Researcher: The target is acetylpolyamine amidohydrolase, with this sequence: MLTYFHPDQSLHHPRTYFSRGRMRMPQEVPERAARLVAAAFAMGFPVREPDDFGIAPIAAVHDTHYLRFLETVHREWKAMPEDWGDEAMSNIFVREPNALRGVLAQAARHLADGSCPVGEHTWRAAYWSAQSALAAAAAVRDGAPAAYALCRPPGHHARVDAAGGFCYLNNAAIAAQALRARHARVAVLDTDMHHGQGIQEIFYARRDVLYVSIHGDPTNFYPAVAGFDDERGAGEGLGYNVNLPMPHGSSEAAFFERVDDALRELRRFAPDALVLSLGFDVYRDDPQSQVAVTTDGFGRLGHLIGALRLPTVIVQEGGYHIESLEANARSFFGGFGALRG

The starting design is a 94-residue minibinder: GKTKKEVIENLEVLAKFLKKLAKNKKEDGEDELAEKLEKIAEKVEKLVEKMKKDGDDSVRDEDAEELERLILNEGWADIRISKKRNGYEVDEDN

Backbone model:
């Protein structure tokens, strides 16, 4: 499988994040990419640097004010007379639709929570993470049966104009939008532990991109503000957003019941191409997991998705149990490839 | 079945990636690990230069053995493990 990864994606090197009343050591670290690159090499995958598709395909998904903010905020943050630390963060919650002036107010607008610190190289790493998704989409448009976008930082929590949940640019939504140039109907299946509220927001009023997400019940669980089963799309998009929340503590068998539900939704939609938002954070020992997927379970997941025989862009999302990432990725890709011959 | 071109491309990505990880480890004060990663990156670069200069269309057996050693045995595994000590147990650095 063609695999896209840019080494500058490793330059995003967060020091801390804020969640549930605490400053925490980061879980979204460059070493995640090391484990996944090792999995790709072990599988015999060609690993390539993406081409630079420029800003235009990113701006097709994201607000241009937001993109300018991400590019400039760290410099402006460090230029403040007081030492505000090495990473831009917000602790202000915008309520007003007013013109927001200065770096603090802009951070309050564009950093939706404390889990998206912006360091010196964050924009560069996120840019190349998005270019990896665009390269994988281009390969599938050009006739590759599948491609792996080895993305980090991840993307599915990034909104049109906001970062959050370790995400800055919505790699999966960017790939799905790019596929629309030659694929009339694109499905995005999200199997990460967390609801991809950014993907949902971007496509909510559209019928040409289906979003289906299997995730933990978002009641007091990230993203907390979206991912409920009554969120079904808007306008022409009504019926093209499908949320399948799982109770916390759900078994592997219960996870696969949701997978079966998601596959029925995909078959009903009859997509021309698939984008898979793939998170390994449903793994039983993952620090973010609320469910019990096993390493063999990732092989079964890969098999079920591979059996769709769709042109597929696989976009890396979460997965924070460093020890198991290589084995879980090899299991998934082994299962996915088994029926694609 | 990988082509020599595909192997070279993978190794070029690997060498650049190891250098970026070494930079991160140096910034964390993990100088021994940073130096180890830089040395592995240099060995990968030398292998790429050797492979580009030979006239063969396929990977030579001696280069395939060196490649396997560099990927599997040379501290590539150490980078895959080291975050466990520093990412989840590093109250002393914060």
């Amino acid at each position: 499988m063609l695999t896209y990864f840019h080494p500058d994606q490793s330059l995003h090197h967060p020091r801390t994040y804020f969640s549930r009343g605490r400053m925490r050591m980061p879980q979204e670290v460059p070493e995640r990419a090391a484990r996944l690159v090792a999995a790709a090499f072990a599988m015999g995958f060609p690993v390539r640097e993406p081409d630079d598709f420029g800003i235009a395909p990113i701006a097709a998904v994201h607000d241009t004010h937001y993109l300018r903010f991400l590019e400039t905020v760290h410099r402006e943050w460090k230029a403040m007379p007081e030492d505000w630390g090495d990473e831009a963060m917000s602790n202000i919650f915008v309520r007003e639709p007013n013109a927001l002036r200065g770096v603090l107010a802009q951070a309050a607008r564009h950093l939706a929570d404390g889990s998206c610190p912006v360091g010196e190289h964050t924009w560069r790493a996120a840019y190349w993470s998005a270019q990896s998704a665009l390269a994988a989409a281009a390969a599938v448009r050009d006739g590759a049966p599948a491609a792996y976008a080895l993305c980090r930082p991840p993307g599915h929590h990034a909104r049109v104009d906001a970062a959050g949940g370790f995400c800055y640019l919505n790699n999966a939504a960017i790939a799905a939008q790019a596929l629309r140039a030659r694929h009339a109907r694109v499905a995005v299946l999200d199997t990460d532990m967390h609801h991809g509220q950014g993907i949902q927001e971007i496509f909510y009023a559209r019928r040409d991109v289906l979003y289906v997400s299997i995730h933990g019940d978002p009641t007091n669980f990230y993203p907390a503000v979206a991912g409920f089963d009554d969120e079904r799309g808007a306008g022409e998009g009504l019926g093209y957003n499908v949320n399948l929340p799982m109770p916390h503590g759900s078994s592997e068998a219960a996870f696969f019941e949701r997978v079966d539900d998601a596959l029925r939704e995909l078959r009903r939609f009859a997509p021309d191409a698939l984008v898979l938002s793939l998170g390994f954070d449903v793994y039983r020992d993952d620090p973010q997991s609320q469910v019990a997927v096993t390493t063999d379970g990732f092989g079964r997941l890969g098999h079920l998705i591979g059996a769709l025989r769709l042109p597929t862009v696989i976009v890396q999302e979460g997965g924070y149990h460093i020890e198991s990432l290589e084995a879980n990725a090899r299991s998934f890709f082994g299962g996915f490839g088994a029926l694609r011959g | 079945g990988k082509t020599k071109k595909e192997v070279i491309e993978n190794l070029e990505v690997l060498a650049k990636f190891l250098k970026k990880l070494a930079k991160n480890k140096k910034e964390d004060g993990e100088d021994e690990l940073a130096e180890k990663l830089e040395k592995i990156a240099e060995k990968v670069e030398k292998l790429v230069e050797k492979m580009k200069k030979d006239g063969d269309d396929s990977v030579r057996d001696e280069d395939a053995e060196e490649l396997e050693r560099l990927i599997l045995n040379e501290g590539w595994a150490d980078i895959r493990i080291s975050k466990k000590r520093n990412g989840y147990e590093v109250d002393e650095d914060n």

How does it sit on the target?

Modeller: The structures and outcomes here are all computed, not measured. The binder lays its first helix along the target. Binder N10 hydrogen-bonds to the backbone of target F45 and V47, binder F17 rests among mostly nonpolar residues, and charged side chains form salt bridges along the way. From the third helix and the following loop, binder I71 and W76 reach target F41.

Researcher: What happens to affinity when L14F is introduced into the binder?

Modeller: Predicted affinity falls sharply. Binder L14 lies against target F41, and with phenylalanine there the design has no reliable pose. Aromatic rings can pack well together, but this space may be too tight for one. The start remains the running best.

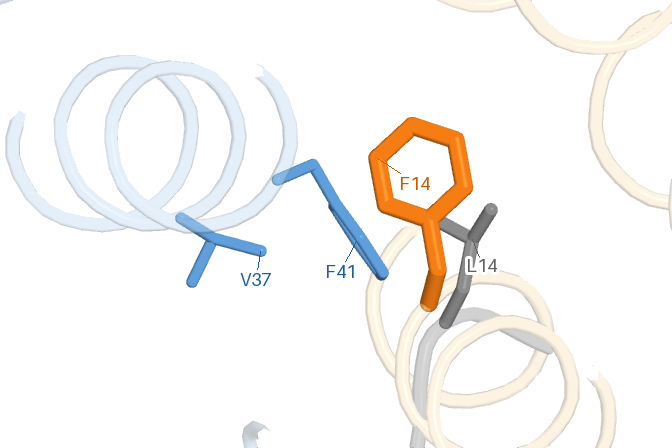
L14F beside target V37 and F41, with the old side chain gray, the new one orange and target residues blue. In every panel, a dashed line is a polar contact in that particular model; the discussion ignores those that don't recur across predictions.

Researcher: Does N24T gain or lose affinity compared with the running best?

Modeller: Neither; predicted affinity is conserved. Like asparagine, threonine hydrogen-bonds to the backbone of target S10 and touches target H13, so its hydroxyl seems an adequate substitute for the amide. Binder E27 gains a hydrogen bond to that histidine, while binder L21 loses touch with target P30. N24 stays.

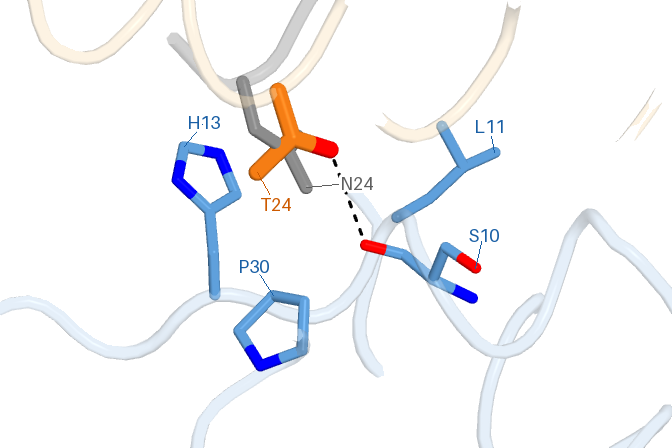
N24T with target S10, L11, H13 and P30.

Researcher: Good or bad for binding: F17S?

Modeller: Very bad, by prediction. The binder's ring nestles among target F5, S10, A33, A34 and V37, whereas the serine design cannot be placed with confidence. A small polar side chain probably leaves that largely hydrophobic pocket unfilled.

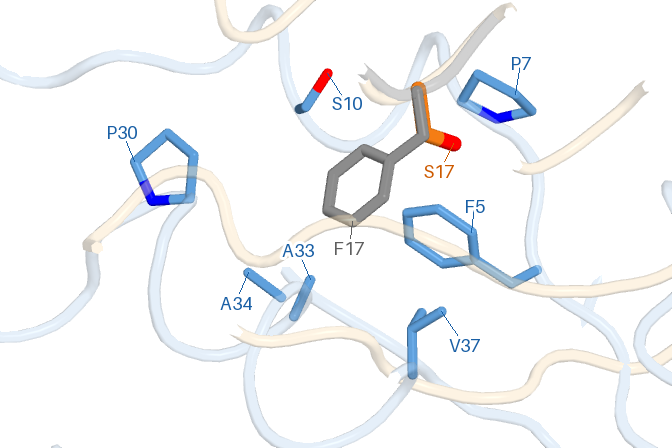
F17S laid onto the earlier pose, near target F5, S10, A33, A34 and V37.

Researcher: Would swapping the running best for a design with both F17S and K83L improve our hit?

Modeller: No, it is a large predicted setback. Binder K83 is a loop residue with no steady target contact, and again no dependable pose emerges. F17S alone does similar damage, so all this shows of K83L is that it fails to rescue it.

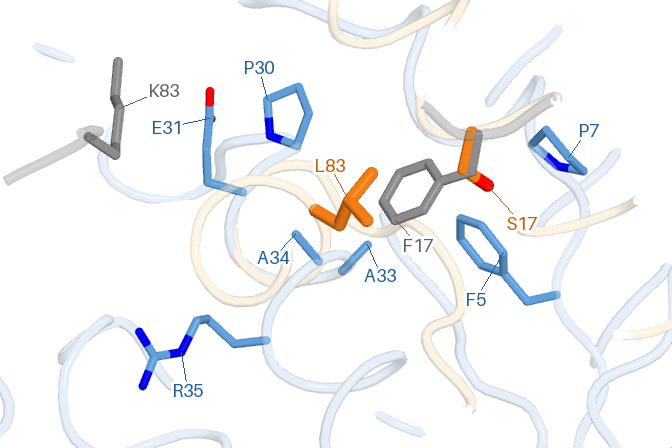
F17S and K83L laid onto the earlier pose, with target F5, E31, A34 and R35.

Researcher: If I71T were the only difference, would binding remain the same?

Modeller: No, it is predicted to increase. Threonine keeps the isoleucine's contact with target F41, and neighbouring binder L72 now meets target F41 and A42. The smaller side chain may let the third helix settle closer, apparently outweighing a new approach between the negative charges of binder D78 and target E326. I71T joins the running best.

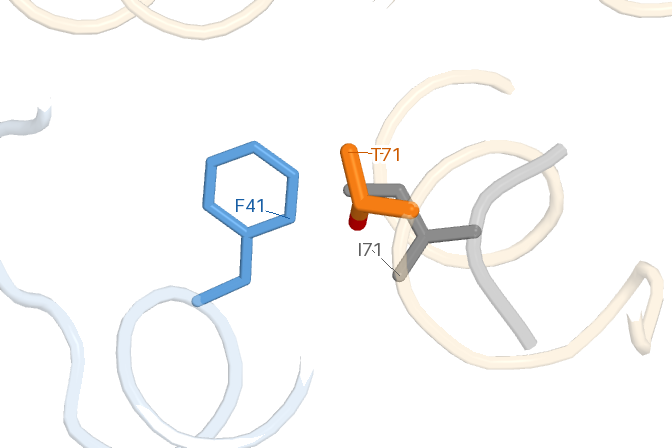
I71T next to target F41.

Researcher: What does D28S do to affinity?

Modeller: Computed affinity drops steeply. Binder D28, in the first helix, hydrogen-bonds to target H13 and forms a salt bridge with target R15. The serine design has no reliable pose, plausibly because serine lacks both the charge and the reach.

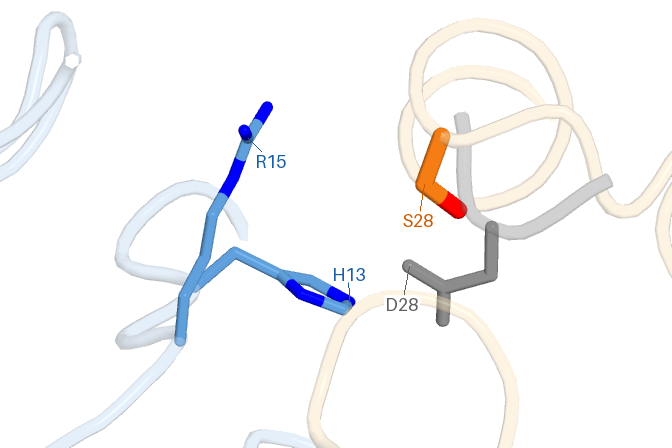
D28S with target H13 and R15.

Researcher: Does D28E gain or lose affinity?

Modeller: It loses a great deal of predicted affinity, with no trustworthy pose either. Glutamate keeps the charge but is one methylene longer. Taken with the serine result, this suggests that target H13 and R15 favor a carboxylate at aspartate's particular reach. The binder keeps D28.

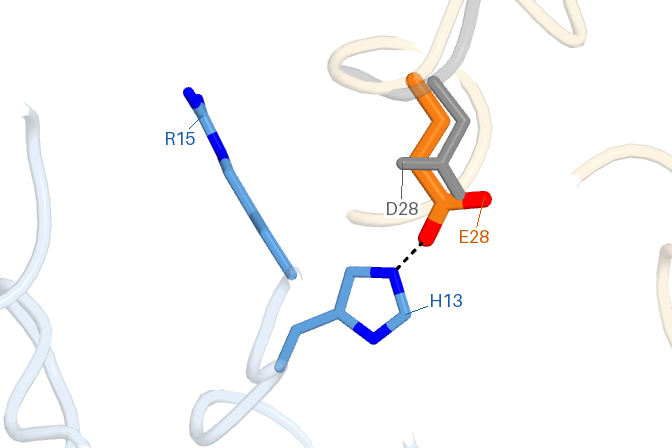
D28E with target H13 and R15.

Researcher: Is K2L good or bad for binding?

Modeller: Good, according to the prediction. In the binder's opening loop, K2 only grazes target G44, while leucine lies against target G44, F45 and P46. A nonpolar side chain likely suits that uncharged loop better. Farther away, binder I79 gains a backbone hydrogen bond to target R35. K2L is carried forward with I71T.

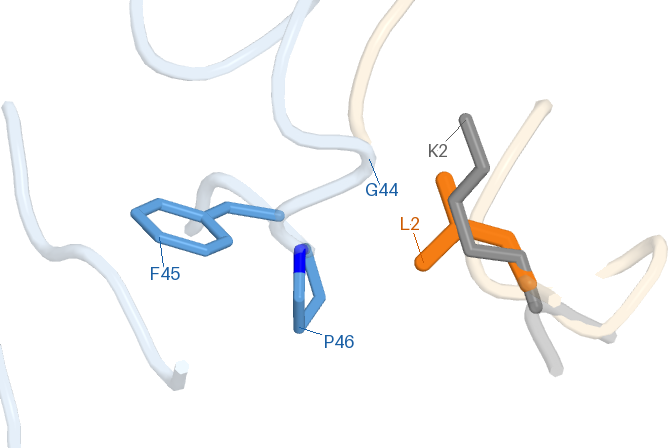
K2L beside target G44, F45 and P46.

Researcher: Would N10L together with F17Y improve our hit?

Modeller: No, the prediction is a major setback, with no convincing pose. Leucine cannot make the side-chain hydrogen bonds that binder N10 offers the backbone of target F45 and V47. Tyrosine adds a hydroxyl that may crowd the pocket around binder F17. Either could be responsible, since neither appears alone.

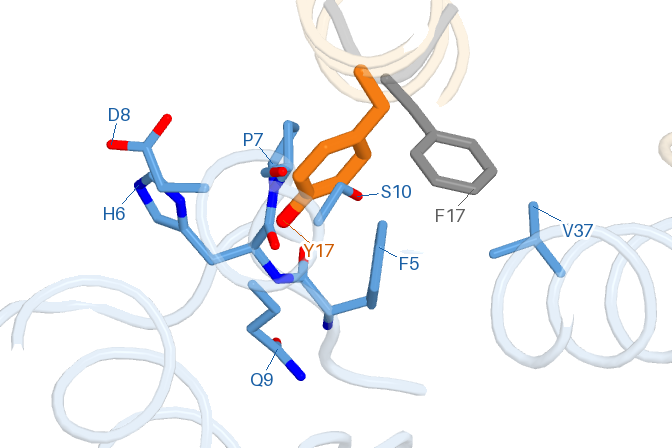
F17Y laid onto the earlier pose, near target F5, P7, S10 and V37.

Researcher: With V13H and F17R as the only differences, would binding stay the same?

Modeller: No, it is expected to decrease greatly. Binder V13 sits against target V47 and R48, where histidine is bulkier and more polar, and arginine would bring a charge into the hydrophobic site of binder F17. The design has no reliable placement, and the two effects cannot be separated.

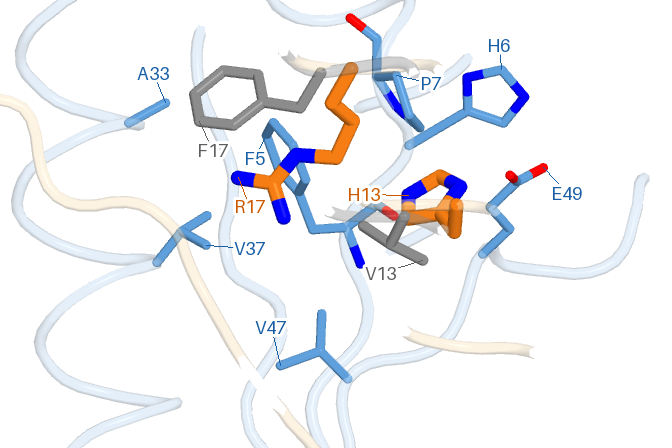
V13H and F17R laid onto the earlier pose, with target F5, V37, V47 and E49.

Researcher: What happens to affinity with K20I?

Modeller: Predicted affinity holds steady. Isoleucine gives up the lysine's salt bridge with target D8, keeps target P7 and L11, and adds target S10. Elsewhere, binder D78 gains a salt bridge to target R35 as binder I79 loses its hydrogen bond there, among other shifts. Gains and losses may cancel, and K20 stays in the first helix.

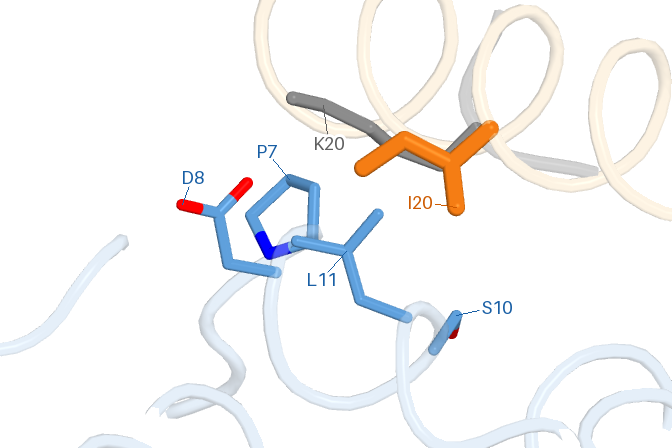
K20I with target P7, D8, S10 and L11.

Researcher: Does F17V gain or lose against the running best?

Modeller: It loses heavily in modelled affinity. Valine touches target F5 and P7 but no longer reaches S10, A33, A34 or V37. Binder E9 and V13 also lose target R48, and binder W76 loses target V37. Being hydrophobic seems insufficient here; the side chain probably has to fill the pocket too.

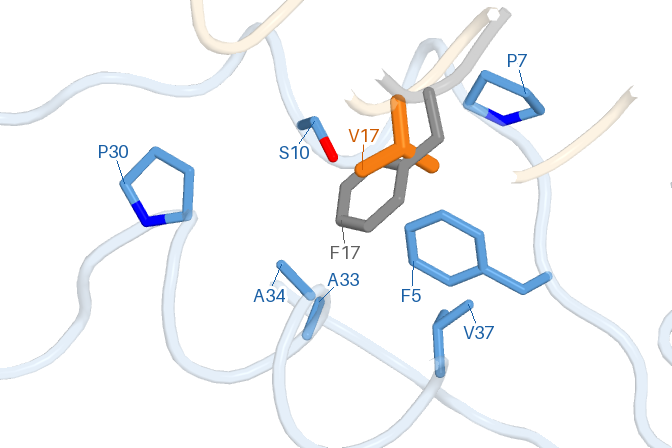
F17V among target F5, P7, S10, A33, A34 and V37.

Researcher: Good or bad for binding: K16F with R85Q?

Modeller: Bad, by a wide predicted margin. Binder K16, in the first helix, touches target P7 and pairs with the charge of target E49, while the binder's loop residue R85 hydrogen-bonds to target H13. No pose is dependable afterwards. Phenylalanine cannot form the salt bridge and glutamine may fall short of the histidine, but neither mutation can be singled out.

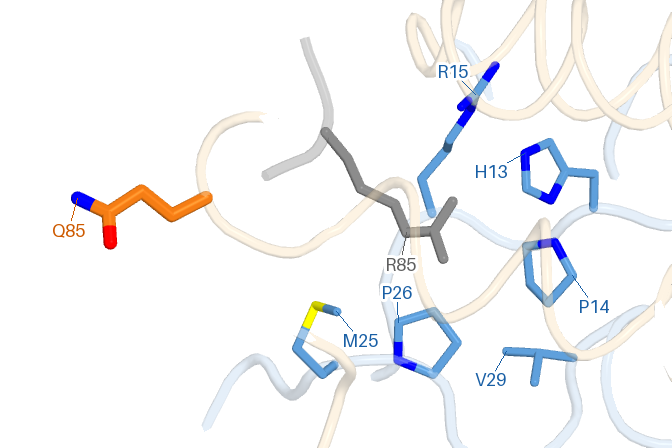
R85Q laid onto the earlier pose, near target H13, P14 and R15.

Researcher: Would switching to the N24F design improve our hit?

Modeller: No, it is a predicted setback. The ring contacts target S10, L11 and H13 but gives up the hydrogen bond to the S10 backbone. Binder I79 and R85 also lose hydrogen bonds, although binder D78 gains a salt bridge. Since threonine keeps the bond to target S10 and holds level, that bond may matter more than extra packing.

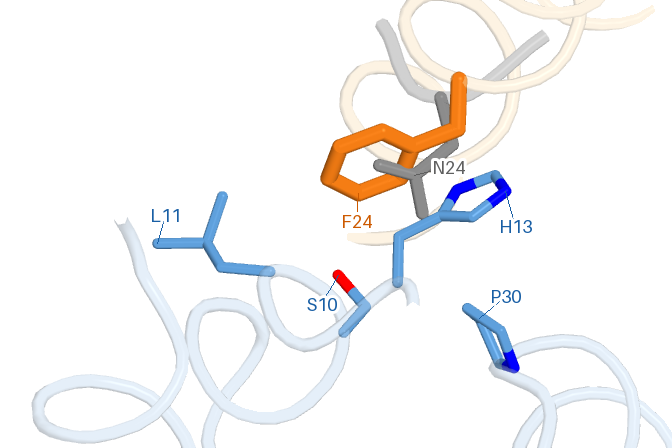
N24F with target S10, L11, H13 and P30.

Researcher: If F17N and A77K were the only differences, would binding be unchanged?

Modeller: No, computed binding weakens greatly, and no credible pose remains. Asparagine is smaller and more polar than binder F17, which would fit the serine result. Binder A77 bonds to target R35 through its backbone, and a lysine in that loop might repel the arginine. The share due to each is unknown.

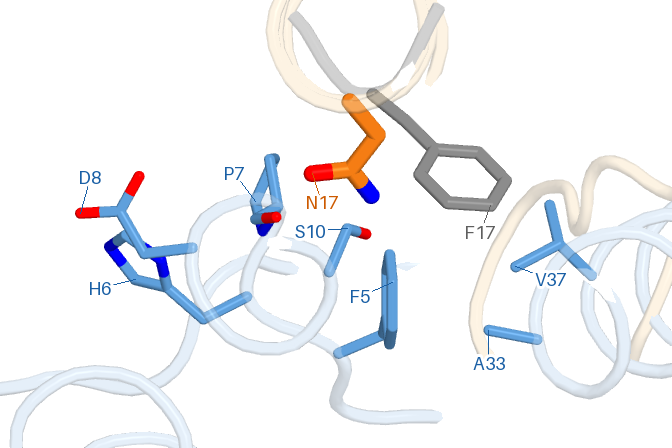
F17N laid onto the earlier pose, near target F5, S10, A33 and V37.

Researcher: What happens to affinity when L67Y and I81P are introduced together?

Modeller: Predicted affinity rises. In the third helix, binder L67 has no steady contact, and tyrosine just brushes target F41. Proline keeps the isoleucine's contacts with target V29 and E31 but loses I322. Next door, binder R80 gains a salt bridge with target E323, though it also nears the positive target R35. Proline may stiffen the loop helpfully, but neither mutation can take the credit alone. Both are carried forward.

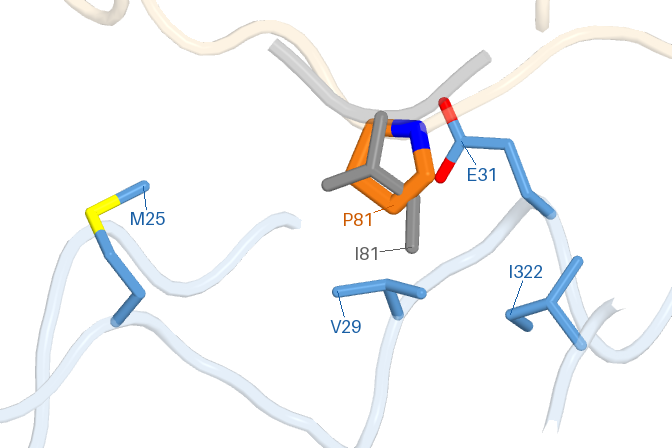
I81P with target M25, V29, E31 and I322.

Researcher: Does E92L gain or lose affinity?

Modeller: Neither; modelled affinity is conserved. This position in the binder's tail makes no lasting target contact as glutamate or leucine, which probably explains the indifference. E92 stays.

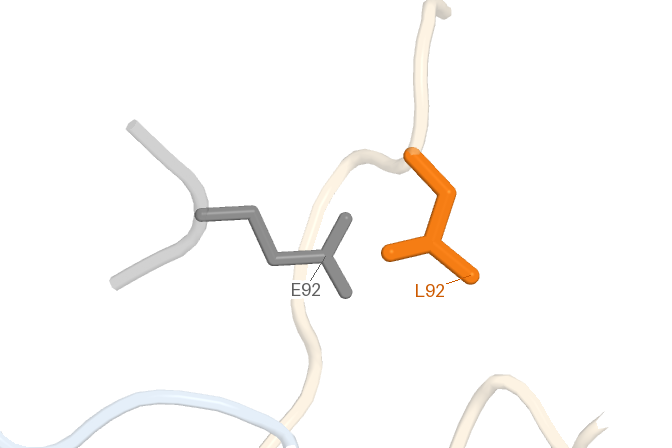
E92L with the old binder laid onto the new pose and no target residue close enough to draw.

Researcher: Which design is best overall?

Modeller: The one carrying K2L, L67Y, I71T and I81P. Its predicted binding is far better than the start's, and its interface is modelled with confidence. Its sequence is: GLTKKEVIENLEVLAKFLKKLAKNKKEDGEDELAEKLEKIAEKVEKLVEKMKKDGDDSVRDEDAEEYERLTLNEGWADIRPSKKRNGYEVDEDN

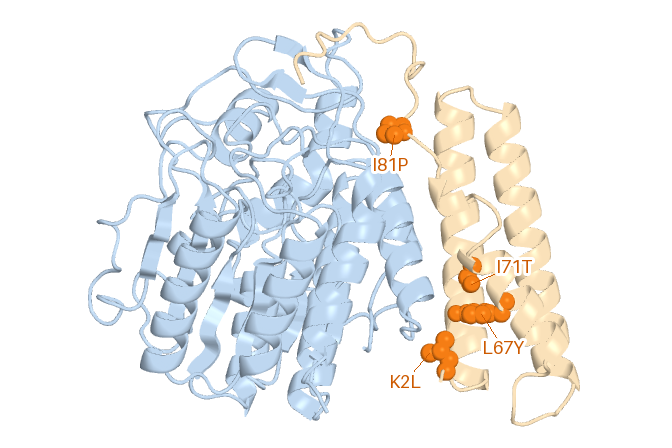
The final complex, with the target pale blue, the binder pale orange and side chains that differ from the start as orange spheres.

Researcher: What does this target want from a binder?

Modeller: The predictions favor a helix anchored by phenylalanine at binder position 17, filling the pocket around target F5, A33, A34 and V37. Along it they favor leucine at 14 against target F41, a small hydrogen-bonding side chain at 24, and aspartate at 28 beside target H13. Binder N10, V13, K16 and R85 look worth keeping for their contacts, though they change only in pairs of mutations.

Around that helix, the predictions prefer leucine at binder position 2, threonine at 71, and tyrosine at 67 together with proline at 81. Positions 20 and 92 tolerate the nonpolar replacements tried. They argue against shrinking the side chain at 17, placing phenylalanine at 14 or 24, or replacing the aspartate at 28, even with glutamate.